Substitutions in a minibinder against a Colletotrichum acetyltransferase

The target was an acetyltransferase from the fungus Colletotrichum. Its binding site comprised several β-strands and the helices and loops around them.

Target sequence: MPTSSALILKPATLEDVPALTEVWFAAFAHDPEISRLWPDTPRVRAWWDDANRGDILGKPFQRFVKVVDPGAADARGRPRIAAWAKWDTSMPAERGRRYPSWCEDMPAEVCDAFIGKEEKERGRVMGDEAHYCELPLHPVRVAC

Starting minibinder, 63 residues: MRYYWMEAAIRDRDGHALGLRAVVTEDDGRLTLDPIAPSNPDLSESVEELREIARRSHPLIER

Predicted complex (target, then binder):
Amino acid sequence: MPTSSALILKPATLEDVPALTEVWFAAFAHDPEISRLWPDTPRVRAWWDDANRGDILGKPFQRFVKVVDPGAADARGRPRIAAWAKWDTSMPAERGRRYPSWCEDMPAEVCDAFIGKEEKERGRVMGDEAHYCELPLHPVRVAC
Amino acid sequence: MRYYWMEAAIRDRDGHALGLRAVVTEDDGRLTLDPIAPSNPDLSESVEELREIARRSHPLIER
Repeated sequence: MPTSSALILKPATLEDVPALTEVWFAAFAHDPEISRLWPDTPRVRAWWDDANRGDILGKPFQRFVKVVDPGAADARGRPRIAAWAKWDTSMPAERGRRYPSWCEDMPAEVCDAFIGKEEKERGRVMGDEAHYCELPLHPVRVAC
Repeated sequence: MRYYWMEAAIRDRDGHALGLRAVVTEDDGRLTLDPIAPSNPDLSESVEELREIARRSHPLIER
């Protein structure tokens, strides 16, 4: 629960990435499905750091924002990150592989199935609104 | 009407934390979140905090 008017919303940067990973694991640690896919190990934390750095540097459709609490500091002496969000503004046709290859601590087949389920739900919701790409394109299934 | 994918995470000063992975639909400046994960998204006060993050951050990601 963010405290009131002291909180500042701003873009996140590369220097924030380790703190974003810390907040991510705090936020998802109690979900057994997420924790199975991304167990909290040093390799998976490094993998998330690399994935988010890659998104910031190489995917202009991935937009990162943070909410900072200047009244508290994190372990590095930087303003506490009270919240952050990663937005993906891409259309289906412009998306490449969403994530880098899974690291050895991650259950690859289950991770692929989960991401496939997420992409299917993105397509279902977008398809219910029908007209984001109005051209009569054949559905293109991307083989992974 | 526009569509986004969003992942968000919150952690308060006491260490209580919450996350959401969702599709966001924008229509006429209004945002609707369709949660995908966690598998149990029915934490109503916690979902409102995540909706507020989406609302506050959406103008920063436009254009």

The binder's first strand paired with the target strand running from A82 to D88 through backbone hydrogen bonds. Its second and third strands met the target's helices, while its own helix lay against target L9, V65, A83 and W87. Nothing was measured experimentally; all structures and binding effects were computational predictions. Each candidate carried one substitution in the running best, which was initially the starting binder.

1. A17L enlarged a second-strand alanine that rested on target A26 and A27. The substitution was predicted to make a far looser binder than the running best and was dropped. The leucine also reached target V23, but binder A9 and R11 lost their contacts with that residue. The larger side chain may have displaced its neighbours from a patch they already covered.

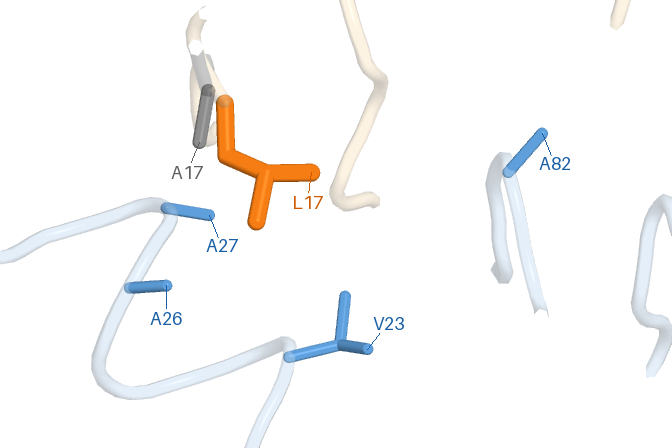
A17L beside target V23, A26, A27 and A82, with the old side chain in gray, the new one in orange and target residues in blue. Each close-up shows one of several predicted models, with close polar atoms joined by dashes; some don't hold up in repeat predictions, and the text doesn't count them.

2. Y3F removed the hydroxyl from a first-strand tyrosine lying against target V125, M126 and E129. The computed binding outlook was neutral, and the tyrosine stayed. Phenylalanine held on to target M126 and E129 but not V125, which suggested that the hydroxyl contributed little.

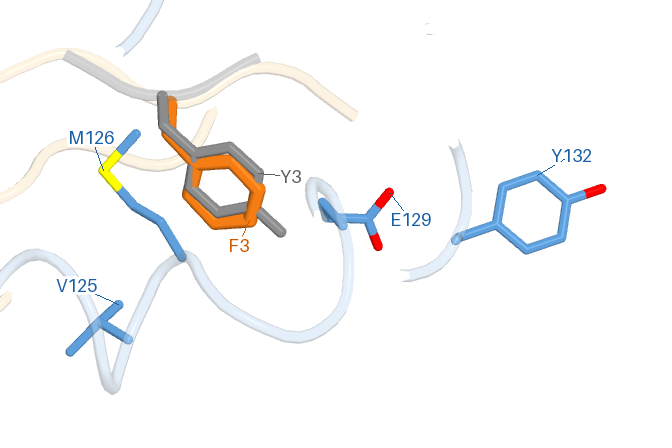
Y3F with target V125, M126, E129 and Y132.

3. L20W put tryptophan in place of a second-strand leucine that only grazed target F28. In the prediction it appeared strongly detrimental to binding, and it was not kept. The tryptophan made no better contact with F28, while binder R13 and I61 lost packing against target R80 and R63, respectively. The bulky ring may have disturbed the binder's own fold, although the local contacts did not settle this.

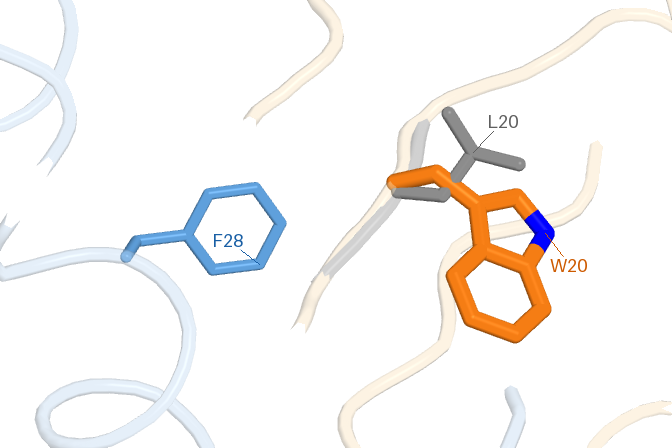
L20W with target F28.

4. G19S added a side chain to a second-strand glycine that lightly touched target A27 and F28. The modelled result was much looser binding, so the glycine remained. Serine pressed against both target residues. Elsewhere, binder E7 exchanged its hydrogen bond to target W24 for polar contacts with target R98 and Y99, and binder A9 left target V23. There was probably too little room for even a small side chain without shifting the interface.

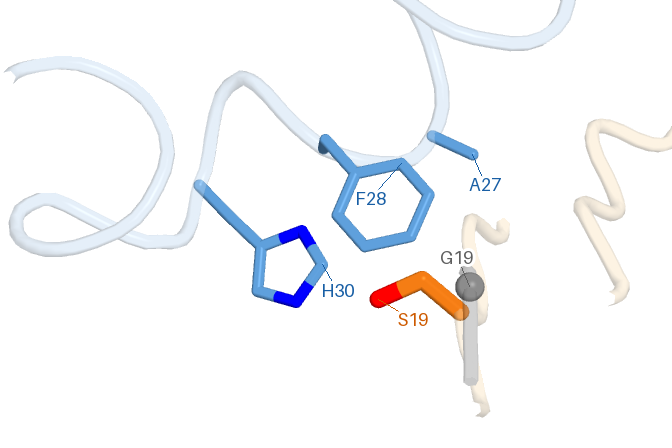
G19S with target A27, F28 and H30.

5. V24Y replaced a second-strand valine that sat against target W87. The predicted binding outlook was strongly negative, and the candidate was set aside. Tyrosine still touched W87 but found no new partner, and binder I36 lost contact with target E118. Several binder side chains already surrounded that tryptophan, so a large ring may have crowded them.

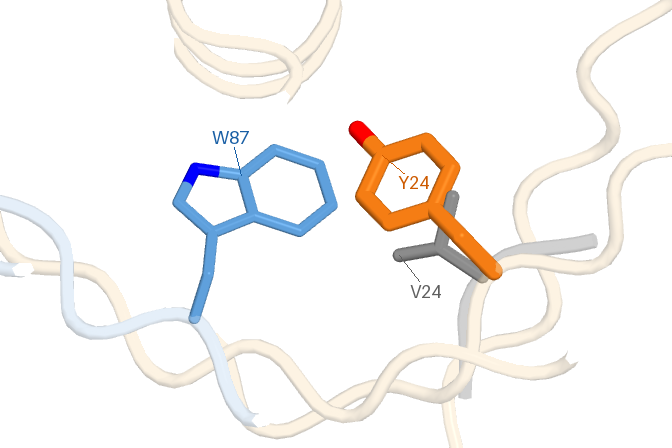
V24Y with target W87.

6. S39N changed a loop serine in marginal contact with target D31. It appeared inconsequential for predicted binding, and the running best stood. Asparagine likewise only brushed D31, and binder M1 came away from target E129. This peripheral position seemed to accept either small polar residue.

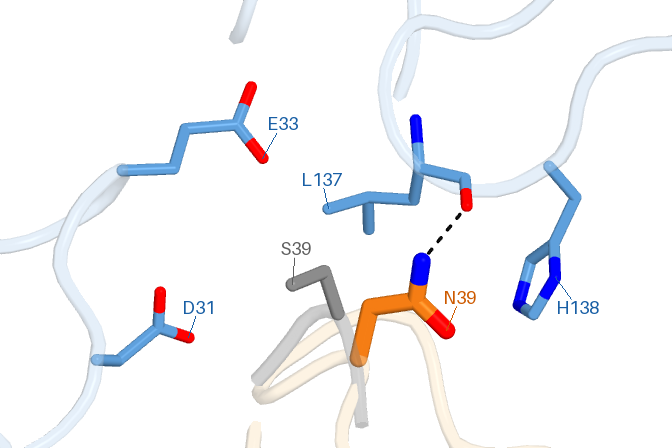
S39N with target D31, E33, L137 and H138.

7. R13V replaced a loop arginine that formed a salt bridge with target D69 but also lay against the positively charged target R80. It was predicted to make a tighter binder and became the running best. Valine gave up the salt bridge and touched R80 only lightly. Relieving the repulsion between the two arginines probably outweighed the lost ion pair.

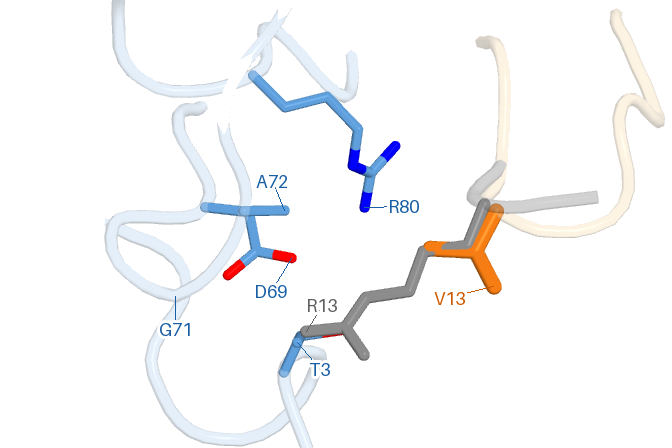
R13V with target D69, G71, A72 and R80.

8. R11H, made in the binder now carrying V13, altered a first-strand arginine that leaned on target V23 and A26 and made backbone hydrogen bonds with target R80 and A82. The computed binding outlook was negative, and the arginine was retained. Histidine preserved those bonds and the A26 contact but missed V23, while binder A17 and I53 also lost their packing. Arginine's long, flexible stem may have covered this nonpolar patch better than a short ring could.

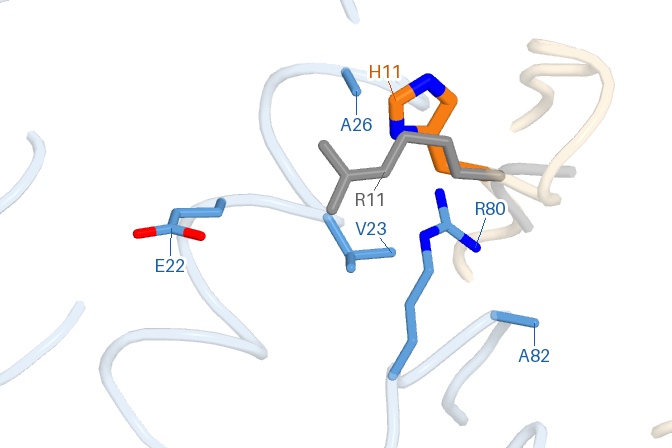
R11H with target V23, A26, R80 and A82.

9. R63P changed the binder's last residue, which had no stable contact with the target. It appeared detrimental to modelled binding and was discarded. Proline also stayed clear of the target. Packing shifted elsewhere, with binder W5 trading target K86 for E118 and binder E7 and A37 easing away from target W24 and I34. The contacts gave no direct explanation for the result.

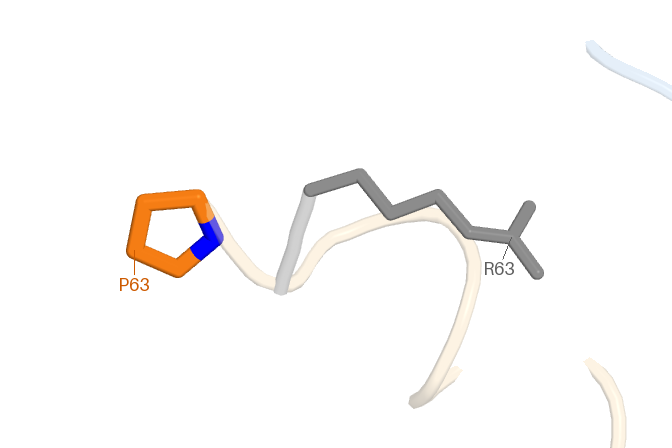
R63P, with the old binder laid onto the new pose and no target residue near enough to draw.

10. R21N shortened a second-strand arginine that lay on target F28, hydrogen-bonded to target Y99 and formed a salt bridge with target E118, close to the like charge of target R98. A far looser binder was predicted, and the arginine stayed. Asparagine touched and hydrogen-bonded to E118 but reached neither F28 nor Y99, and binder E7 turned from target W24 toward R98 and Y99. Here, arginine's reach and charge seemed worth more than any repulsion they brought.

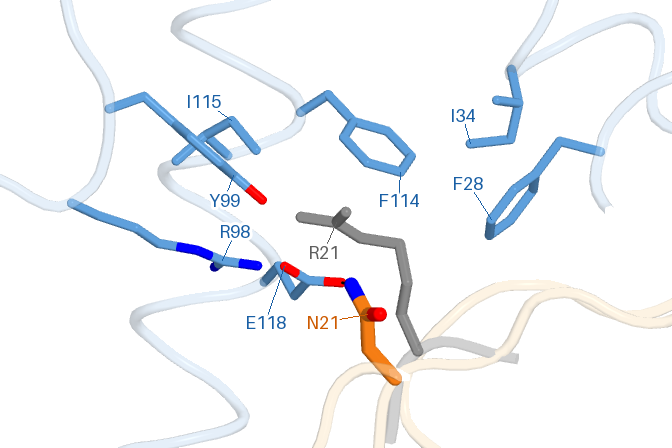
R21N with target F28, R98, Y99, F114 and E118.

11. H58D put aspartate in place of a helix histidine that rested on target W87. The predicted binding outlook was strongly negative, so the running best was unchanged. Aspartate made no lasting target contact, and binder M6 and L60 lost their hold on target A85 and L9, respectively. A short, charged side chain was probably a poor replacement for a ring beside the tryptophan.

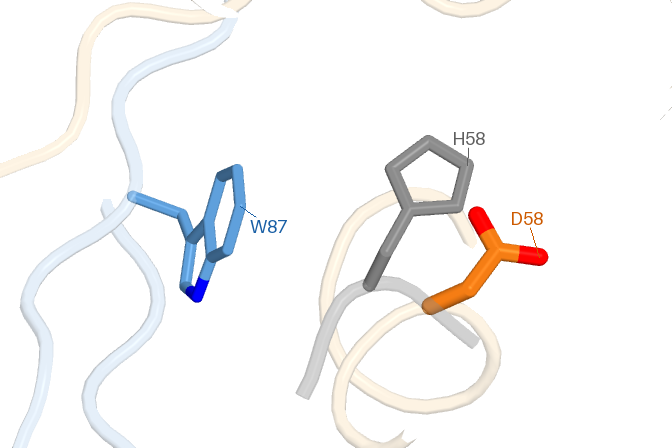
H58D with target W87.

12. A9R replaced a first-strand alanine that touched target V23 and paired through its backbone with target W84. In the prediction it appeared severely detrimental to binding, and it was rejected. The candidate could not be placed reliably on the target, so its contacts were unknown. A long, charged side chain probably could not fit against the target helix while the strands stayed paired.

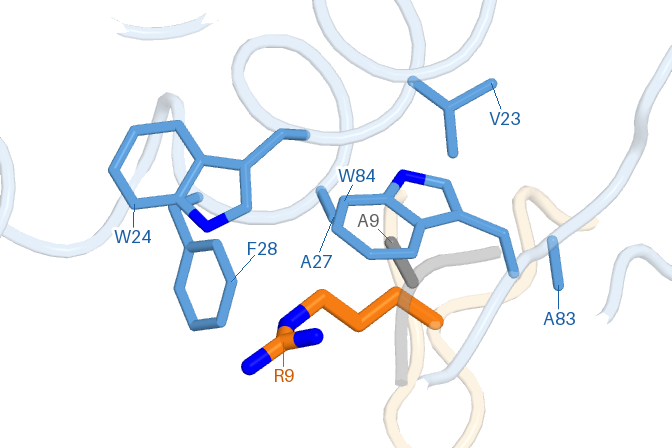
A9R with target V23, W24, A27, F28 and W84.

13. I53R introduced a charge at a helix isoleucine that sat against target A83. The computed result was a far looser binder, and the isoleucine was kept. No dependable bound arrangement emerged for this candidate either. Arginine may have been incompatible with the nonpolar packing between the binder's helix and the target's sheet.

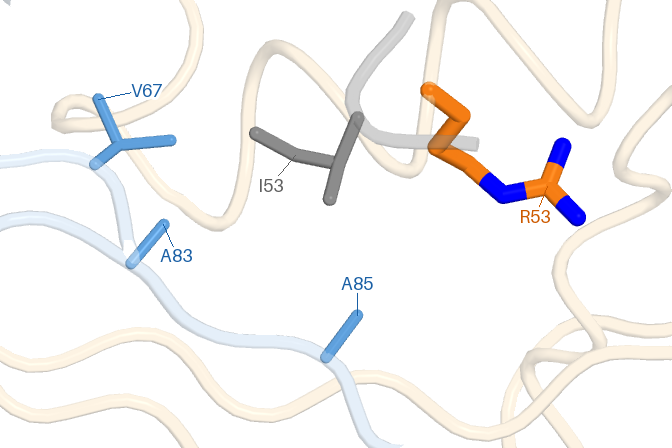
I53R, with the variant laid onto the earlier design's pose beside target V67, A83 and A85.

14. I10E changed a first-strand isoleucine that also contacted target A83. The modelled binding outlook was strongly negative, and the substitution was dropped. Glutamate still reached A83, but along the same strand binder Y3, W5 and E7 lost packing against target V125, K86 and W24, respectively. The likely cost was placing a carboxylate in nonpolar surroundings, perhaps compounded by losing a good strand former.

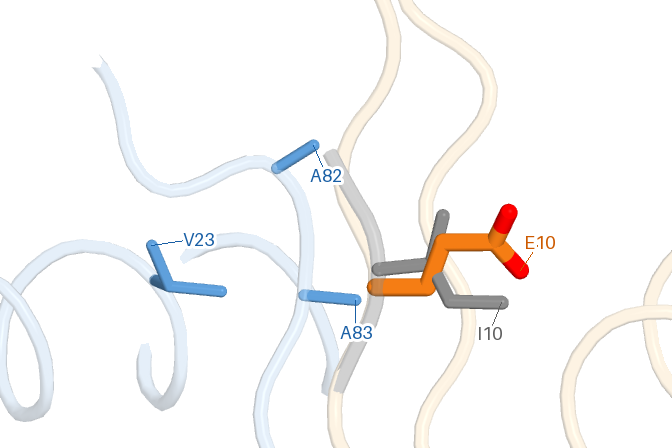
I10E with target V23, A82 and A83.

15. M6V shortened a first-strand methionine that spanned target A85 and W87. It appeared detrimental to predicted binding and was not carried forward. Valine retained only the W87 contact, with no changes elsewhere. It was probably too short to fill the space over A85.

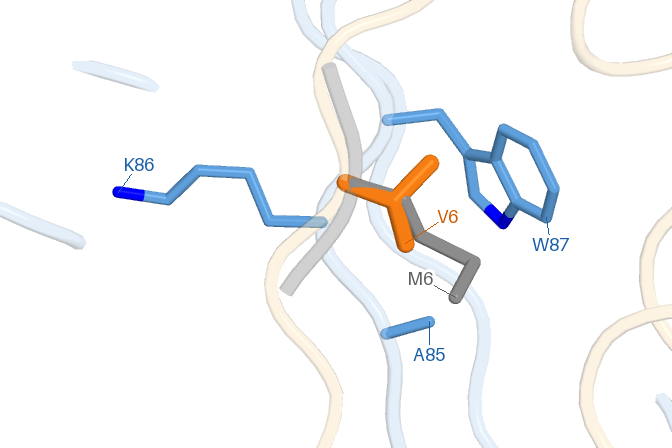
M6V with target A85, K86 and W87.

16. R30E reversed the charge of a third-strand arginine that had no persistent contact with the target. It was predicted to make a tighter binder and became the running best. Glutamate did not engage the target either, although binder A9 gained packing against target W84 and binder A17 lost target A27. These shifts did not explain the gain, which may have come indirectly from the binder's fold or overall charge.

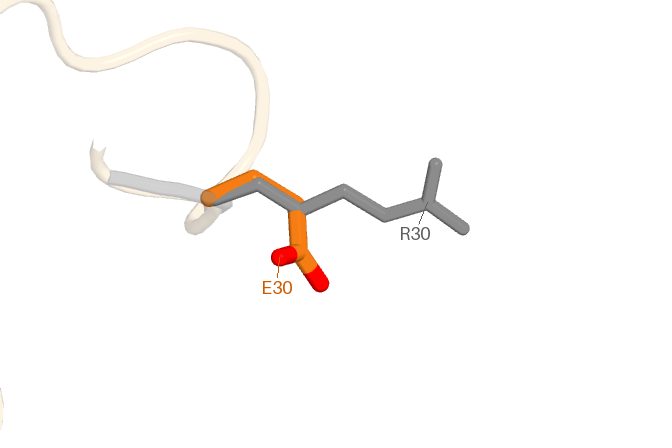
R30E, with no target residue near enough to draw.

The best design overall carried R13V and R30E. It was predicted to bind far better than the starting binder, and its interface was modelled with confidence.

Final sequence: MRYYWMEAAIRDVDGHALGLRAVVTEDDGELTLDPIAPSNPDLSESVEELREIARRSHPLIER

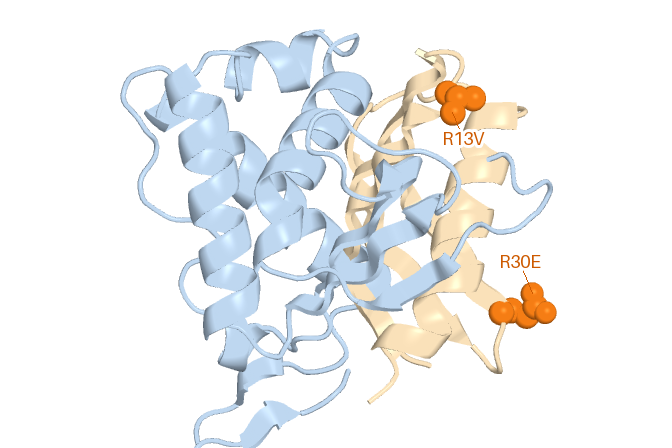
The whole final complex, with the target in pale blue, the binder in pale orange and the side chains changed by R13V and R30E as orange spheres.

Taken together, the predictions favored a binder whose first strand paired with target A82 to D88, with closely fitted side chains around it. On the binder, that meant a long nonpolar residue at position 6, hydrophobic residues at 10 and 53 against target A83, and a compact valine at 24 and a histidine ring at 58 against target W87. Binder W5 and E7 also made extensive contacts but were never varied. Facing the target helix from V23 to F28, small residues were favored at binder positions 9, 17 and 19.

Charge preferences depended on the surroundings. The predictions favored arginine at binder position 11, where it covered target V23 and A26, and at 21, where it reached target F28, Y99 and E118. They preferred neutral valine at binder position 13, beside target R80, and glutamate at 30, away from the interface. The changes they disfavored in the binder were added bulk at 9, 17, 19, 20 or 24, the charged replacements at 10, 53 and 58, shorter side chains at 6, 11 or 21, and proline at the C-terminus.